Engineer: How does a small helical protein cover a greasy patch while also accommodating the acidic and basic side chains around it? That is the problem at this mostly helical site on a bacterial DUF433 domain-containing protein, and we have a 92-residue minibinder for it.

The target sequence is MTLNDRASYEIRIVRDPRILAGKPVVKGTRVPVEIVLAKLAENPNVDELFADYPRLTIEDVKACLEYARTLVEHSGRRRRIGGLAGA

The starting binder is MSSESESEEEREILRKILGALRALFLYLLNNGPEFSPPVRRRLMSSYEDLREEIENFDEEEFEEVLRKVQRFFDELQKVMEIAKKKKKKKKS

The two are predicted to dock like this:
């Protein structure tokens, strides 16, 4: 278990009910994780992302990816259990 | 509303994550000259595989593509950690 991996996204991605109704945002920027990912999926040039959001860093991008990966992993697992029960 | 609709959402999310990982990889290639040539070739090959799989994967392949995405991400994290350590030693 590496503390650095957990600290990488858990301290960089925050939820605040006062910010976008609690959507996950990059700490200190108010930029939603979903916006970071959507922009990079549309345009893989990270330097253009940084021009639009100059407070973002490459570590923030990594944190967004780590966060999103865990959401997809959990979603797929729950979906499988539910789908098998209904068939 | 159906399982097909949620599967479509999961594919869209995976495409976004894969696209963002591609962006991270390209960024590191352009701004991280500390990749060794064998590591760069391995990551380039993985990137090309993922690029094609995002275009052609089936629902049955979703979890396999996800595992490949995780593996690719793990490899990028290892490269980033090595680069950070070399940067710190160079400065210290």
């Amino acid at each position: 278990m590496t503390l650095n991996d957990r600290a990488s996204y858990e301290i960089r991605i925050v939820r605040d009910p006062r910010i976008l109704a609690g959507k996950p945002v990059v700490k200190g920027t108010r930029v939603p994780v979903e916006i970071v990912l959507a922009k990079l999926a549309e345009n893989p040039n990270v330097d253009e992302l940084f021009a639009d959001y100059p407070r973002l860093t490459i570590e923030d991008v990594k944190a967004c990816l780590e966060y999103a990966r865990t959401l997809v992993e959990h979603s797929g697992r729950r979906r499988r259990i539910g789908g098998l029960a209904g068939a | 509303m159906s399982s097909e609709s949620e599967s479509e959402e999961e594919r869209e999310i995976l495409r976004k994550i894969l696209g963002a990982l591609r962006a991270l990889f390209l960024y590191l290639l352009n701004n991280g000259p500390e990749f060794s040539p064998p590591v760069r070739r391995r990551l380039m090959s993985s990137y090309e595989d993922l690029r094609e799989e995002i275009e052609n994967f089936d629902e049955e392949e979703f979890e396999e593509v996800l595992r490949k995405v995780q593996r690719f991400f793990d490899e990028l994290q290892k490269v980033m950690e090595i680069a950070k350590k070399k940067k710190k030693k160079k400065k210290s």

Analyst: Every structure and outcome here is computed, and none is measured. The binder's first helix lies on the target's Leu40, Pro44, Ile58 and Leu65, while its third runs along the target's Lys62, Glu66, Arg69 and Val72.

Engineer: The binder's Leu66 rests against the target's Val72. How would you characterise the impact of L66V on the bound state?

Analyst: It is predicted to be stabilised, so this becomes the running best. Valine keeps that contact, and the binder's Ala20 now meets the target's Leu37. The helices may settle differently, though the contacts give no clear cause.

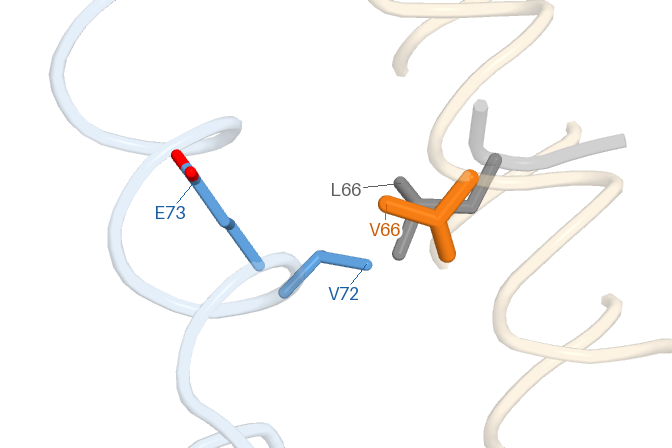
L66V near the target's Val72 and Glu73, with the old side chain gray, the new one orange and target residues blue. Only one of the repeated predictions is pictured each time, with dashes for its possible hydrogen bonds; the discussion ignores those that don't recur across predictions.

Engineer: Should I prioritize E6R with K84L? The binder's Glu6 grazes the target's Arg78, and its Lys84 has no steady partner.

Analyst: No, predicted binding falls. Leu84 finds no partner either, and Arg6 sits near the target's Arg79. Repulsion may contribute, even though the binder's Glu10 and Glu59 gain salt bridges to that arginine.

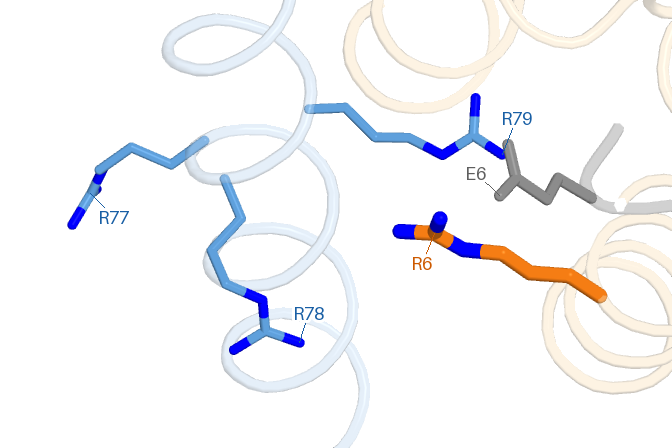
E6R with the target's Arg77, Arg78 and Arg79.

Engineer: The binder's Gln77 touches the target's Lys62 and hydrogen-bonds to its Glu66. Is the Q77N variant worth pursuing?

Analyst: Not for binding, which is predicted to stay about level, so the running best stands. The shorter amide only brushes both residues, suggesting that the hydrogen bond adds little here.

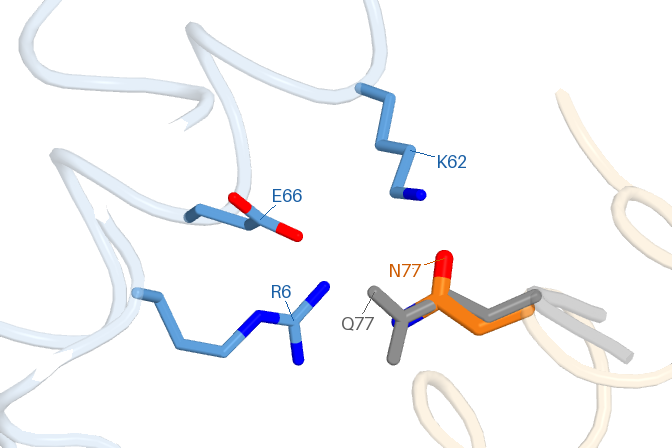
Q77N with the target's Arg6, Lys62 and Glu66.

Engineer: Take F62Y, Q70R, Q77E and K84Y together. Phe62 contacts the target's Val72, Gln70 its Arg69 and Glu73, and Gln77 its Lys62 and Glu66, while Lys84 is free. What happens to the bound state?

Analyst: It is predicted to be destabilised. Tyr62 loses its contact, Arg70 lacks the old hydrogen bond to the target's Glu73, and Tyr84 hardly reaches the target. Glu77 puts an acid beside the target's Glu66. Several of these could outweigh the new contact between the binder's Tyr27 and the target's Phe50.

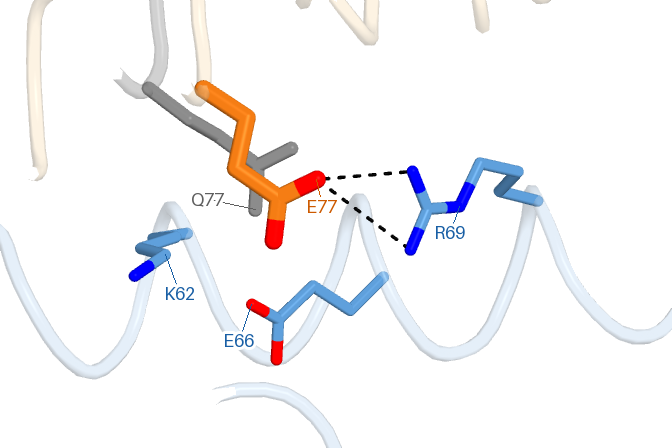
Q77E with the target's Lys62, Glu66 and Arg69.

Engineer: Should I prioritize R22Q, Y27I, E59Q and M80I? Arg22 skims the target's Pro44, Tyr27 covers its Val46 and Ile58, Glu59 touches its Arg77, and Met80 its Lys62.

Analyst: No, predicted binding falls sharply, and no reliable bound arrangement emerges. Removing the aromatic ring from a hydrophobic patch is a plausible cause, but the mutations can't be separated.

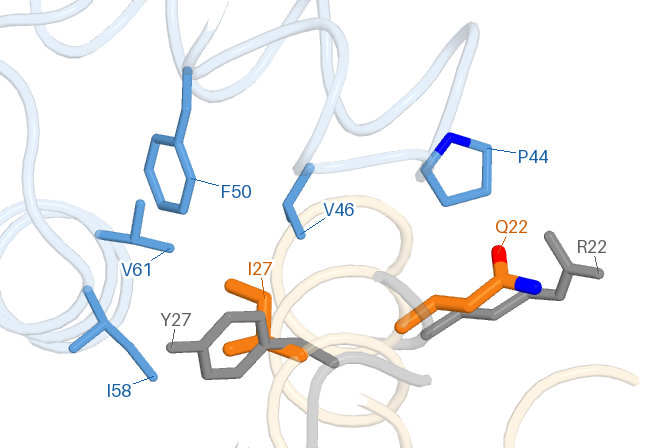
Y27I and R22Q with the target's Pro44, Val46, Phe50, Ile58 and Val61.

Engineer: Is L14A with L21V worth pursuing? Leu14 lightly touches the target's Val72, and Leu21 sits against its Leu65.

Analyst: No, it is predicted to bind far worse, with its placement uncertain. Both mutations remove hydrophobic bulk, which might loosen the interface or the binder's own core.

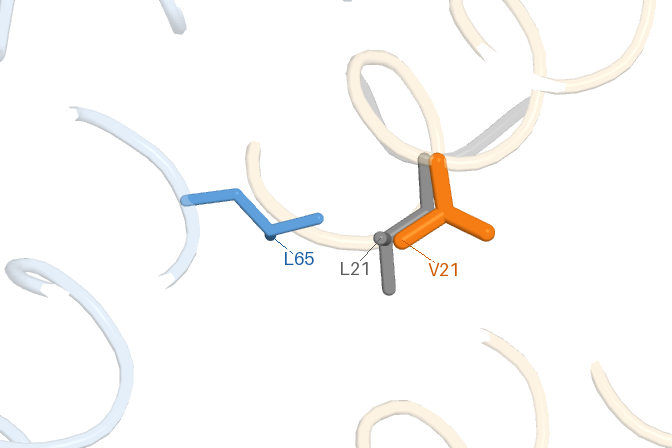
L21V with the target's Leu65.

Engineer: How do N31R, V66F, F73Q and K84E affect the bound state? Asn31 and Lys84 have no lasting contacts. Val66 touches the target's Val72, and Phe73 lies across its Leu65, Glu66 and Arg69.

Analyst: The modelled complex is stabilised, and all four enter the running best. Arg31 forms a salt bridge with the target's Asp47, Phe66 spreads over its Arg69, Val72 and Glu73, and Gln73 hydrogen-bonds to its Glu66. Polar groups finding partners and broader packing probably help, though no single mutation can be credited. Glu84 lands near the target's Glu59, so it may be merely tolerated.

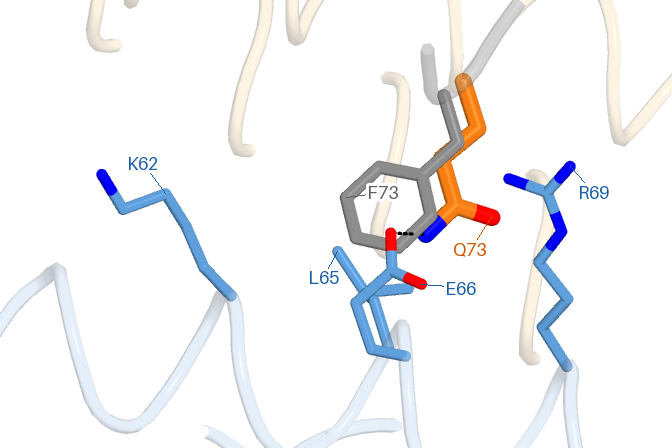
F73Q with the target's Lys62, Leu65, Glu66 and Arg69.

Engineer: Should I prioritize E6L, K16T and Q77N? Glu6 currently pairs with the target's Arg80, Lys16 touches its Ala38, and Gln77 just reaches its Lys62.

Analyst: Yes, predicted binding rises, and these are carried forward. Leu6 leans on the target's Arg79, Thr16 meets its Leu37, and Asn77 hydrogen-bonds to its Glu66, although the binder's Ala20 loses the target's Leu65. Q77N alone made little difference earlier, so the gain may come from the other mutations or from its new neighbour, Gln73.

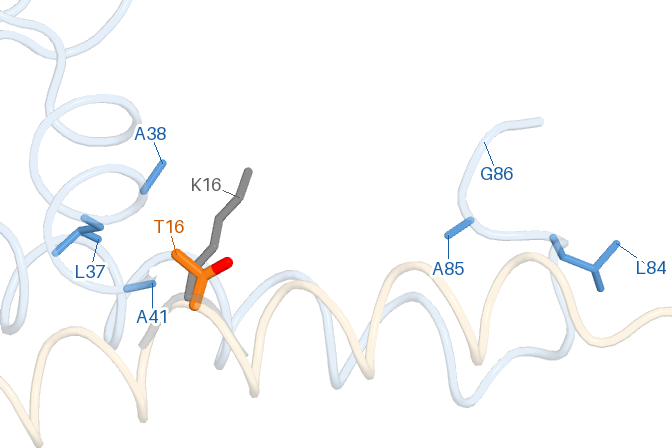
K16T with the target's Leu37, Ala38, Ala41, Leu84, Ala85 and Gly86.

Engineer: Is A20L with E63Q worth pursuing? Ala20 touches the target's Leu37, and Glu63 forms a salt bridge with its Arg80.

Analyst: No, expected binding is far worse, and the complex has no dependable geometry. Leucine may be too large where the helix approaches the target so closely, and the loss of the charge could add to that.

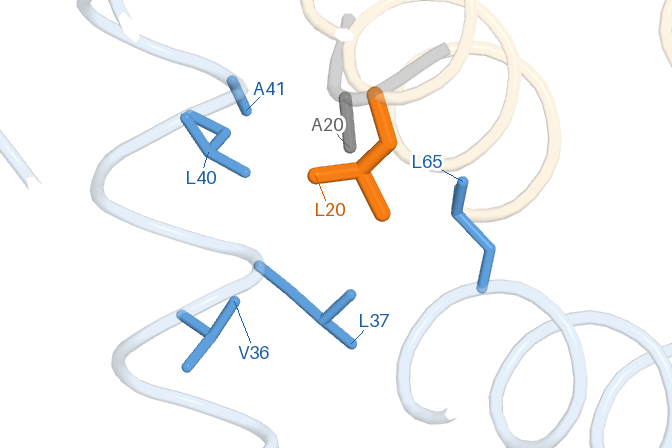
A20L with the target's Val36, Leu37, Leu40, Ala41 and Leu65.

Engineer: What do L6N, A23M, L24W and D74E do to the bound state? Leu6 touches the target's Arg79, Ala23 its Leu40 and Pro44, and Leu24 its Ile58 and Leu65. Asp74 pairs with its Arg69.

Analyst: It is predicted to be strongly destabilised, with no trustworthy placement. Crowding from methionine and tryptophan in the middle of the hydrophobic face is a reasonable guess, but neither is tried alone.

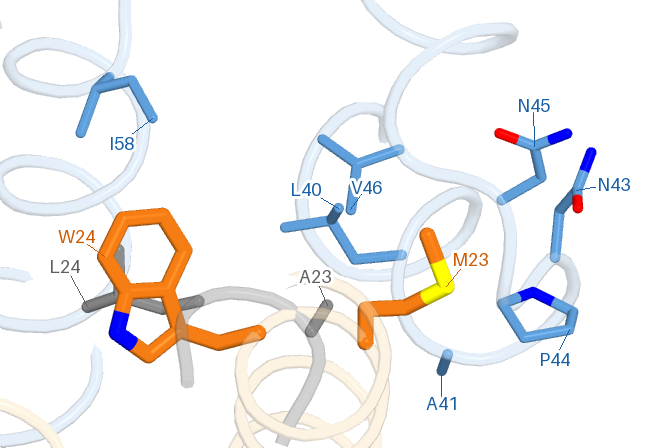
A23M and L24W with the target's Leu40, Ala41, Asn43, Pro44, Asn45, Val46 and Ile58.

Engineer: Should I prioritize L6F, E59V and D74N? Leu6 and Asp74 have those same partners, and the binder's Glu59 now has none.

Analyst: No, modelled binding falls. Phe6 still touches the target's Arg79, and Val59 remains free. Asn74 reduces the salt bridge with the target's Arg69 to a neutral hydrogen bond, the likeliest cost.

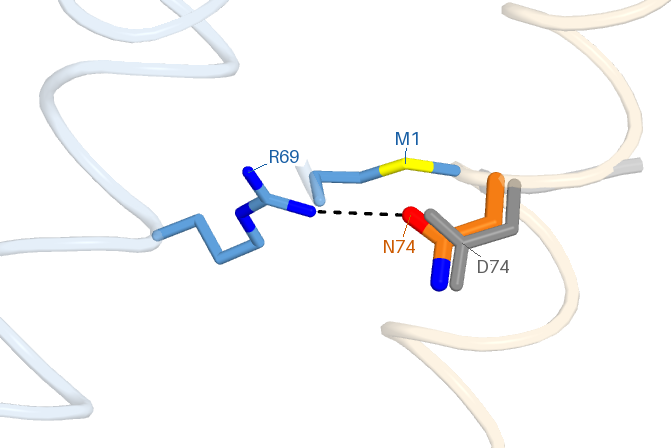
D74N with the target's Met1 and Arg69.

Engineer: Is D74R alone worth pursuing, in place of the aspartate paired with the target's Arg69?

Analyst: No, it is predicted to bind worse. Arg74 makes no steady contact. This isolates the position and suggests that an acid suits it, although both losing the bridge and adding a positive charge could matter.

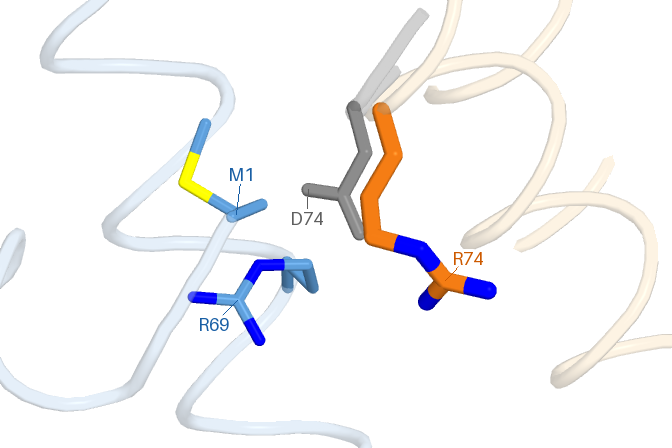
D74R with the target's Met1 and Arg69.

Engineer: How would you characterise L6M, L21V, E63Q and R67H? Leu6 touches the target's Arg79, Leu21 its Leu65, and Glu63 pairs with its Arg80. Arg67 is unengaged.

Analyst: The bound state is computed to be less stable. Met6 moves to the target's Arg78, Val21 retains its Leu65, and His67 stays free. Gln63 gives up the salt bridge and just grazes the target's Gly76, a possible cause. The complex still forms with L21V and E63Q, so neither necessarily abolishes docking.

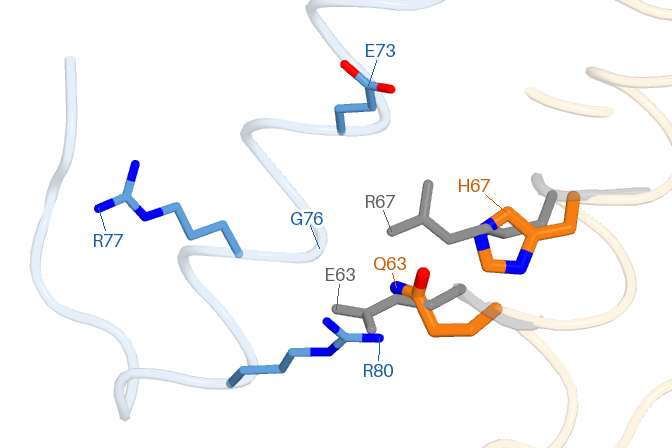
E63Q and R67H with the target's Glu73, Gly76, Arg77 and Arg80.

Engineer: Should I prioritize A20V, Q73D and D74N? Ala20 touches the target's Leu37, Gln73 touches its Leu65 and hydrogen-bonds to its Glu66, and Asp74 pairs with its Arg69.

Analyst: No, predicted binding drops steeply, and the binder shifts position. Val20 contacts the target's Leu37, Leu40 and Leu65, while Asp73 takes over its Arg69 and Asn74 is left unpartnered. The binder's Thr16 and Leu24 gain contacts too, but more contacts need not mean a better fit. As with leucine, extra bulk at position 20 may displace the helix.

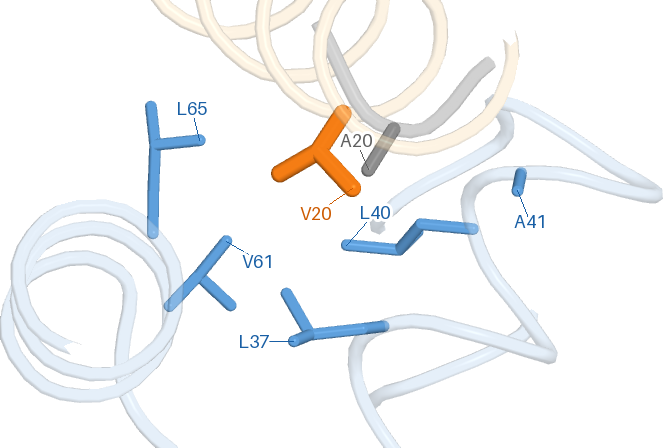
A20V with the target's Leu37, Leu40, Ala41, Val61 and Leu65.

Engineer: Is R22Y with Q70S worth pursuing? Arg22 rests on the target's Pro44, while Gln70 touches its Arg69 and hydrogen-bonds to its Glu73.

Analyst: Yes, it is predicted to bind better and becomes the running best. Tyr22 keeps the proline contact, which suits an aromatic ring. Ser70 hydrogen-bonds with the target's Arg69, including through backbone, and the binder's Gln73 now packs against that arginine too. Serine may give it room, though either mutation could drive the gain.

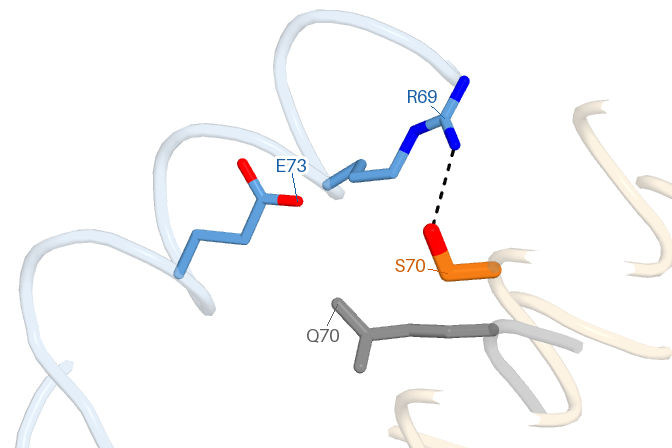
Q70S with the target's Arg69 and Glu73.

Engineer: The binder's Glu9 has no steady partner. What does E9R do to the bound state?

Analyst: It is essentially unaltered in the prediction, so Glu9 stays. Arg9 reaches the target's Ile81, but this peripheral contact seems to add little.

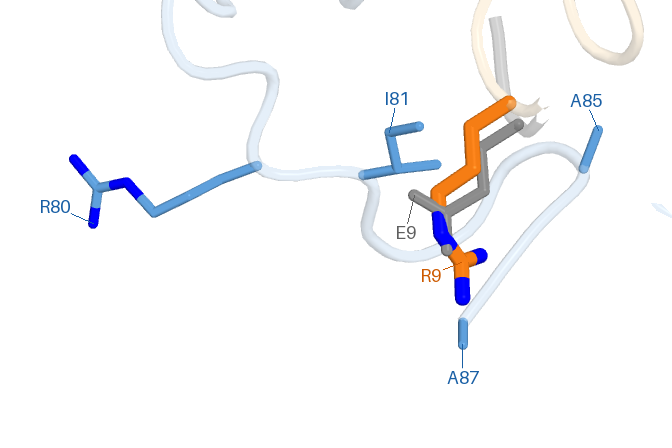
E9R with the target's Arg80, Ile81, Ala85 and Ala87.

Engineer: Should I prioritize E10D, I17V, L21M and L24M? Glu10 is free, while Ile17 touches the target's Ala68, Leu21 its Leu65, and Leu24 its Ile58.

Analyst: No, expected binding is far weaker, and the binder moves. Asp10 engages the target's Ser75 and Arg79, and both methionines find hydrophobic partners, but Val17 makes only glancing contacts. The binder's Tyr22 and Leu26 leave the target's Pro44, and its Ser70 loses the backbone hydrogen bond. Shape apparently matters here as well as hydrophobicity.

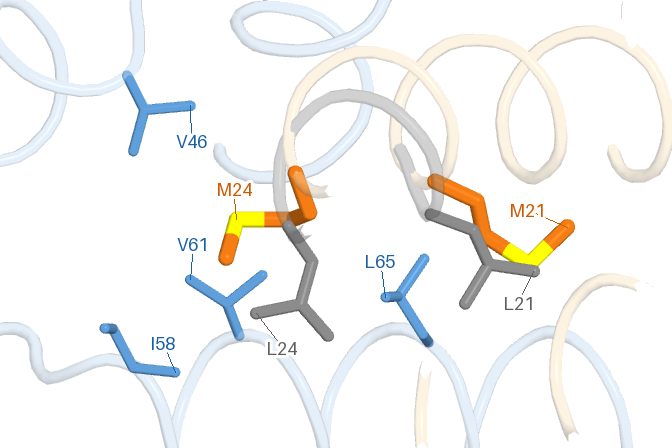
L24M and L21M with the target's Val46, Ile58, Val61 and Leu65.

Engineer: Is E48D worth pursuing? Glu48, on the binder's second helix, has no steady target contact.

Analyst: Not for binding, which is computed to be about the same, so it is left out. Asp48 also lies away from the target.

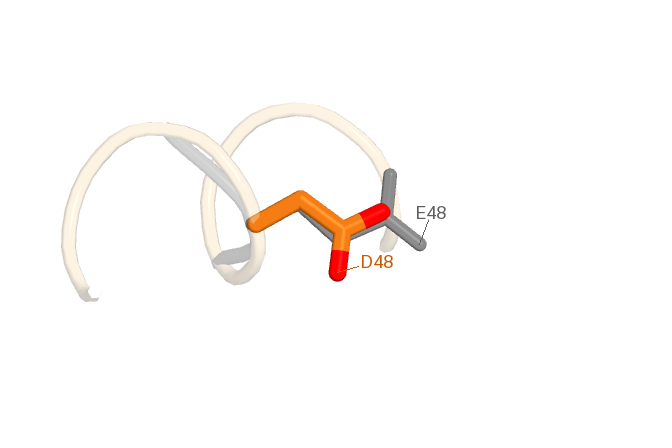
E48D, with no target residue close enough to be drawn.

Engineer: Which design comes out best overall?

Analyst: The one carrying E6L, K16T, R22Y, N31R, L66F, Q70S, F73Q, Q77N and K84E. It is predicted to bind far better than the start, with a confidently modelled interface.

Its sequence is MSSESLSEEEREILRTILGALYALFLYLLNRGPEFSPPVRRRLMSSYEDLREEIENFDEEEFEEVFRKVSRFQDELNKVMEIAEKKKKKKKS

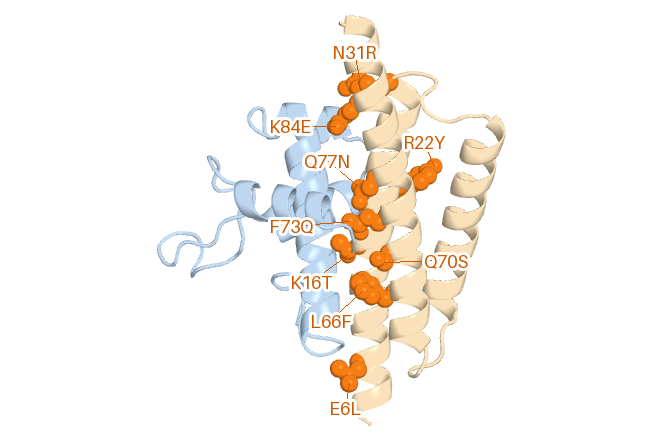
The whole final complex, with the target pale blue, the binder pale orange and side chains that differ from the start as orange spheres.

Engineer: What does this target want from a binder?

Analyst: The predictions favor a closely fitted hydrophobic first helix. That means small alanines at binder positions 20 and 23 against the target's Leu37, Leu40 and Pro44, with Ile17, Leu21 and Leu24 covering its Ala68, Leu65 and Ile58. The binder's Tyr22 and Leu26 rest on the target's Pro44, Tyr27 covers its Val46 and Ile58, and Arg31 pairs with its Asp47.

On the third helix, they favor phenylalanines at 62 and 66 over the target's Val72, a small polar Ser70 and an acidic Asp74 for its Arg69, and neutral amides at 73 and 77 for its Glu66. Asp74 has direct support from a single mutation, while most other preferences are inferred from combinations.

The predictions argue against enlarging the alanines, reshaping the central leucines, removing the charge at 63 or 74, or placing an arginine at binder position 6 beside the target's arginine-rich tail.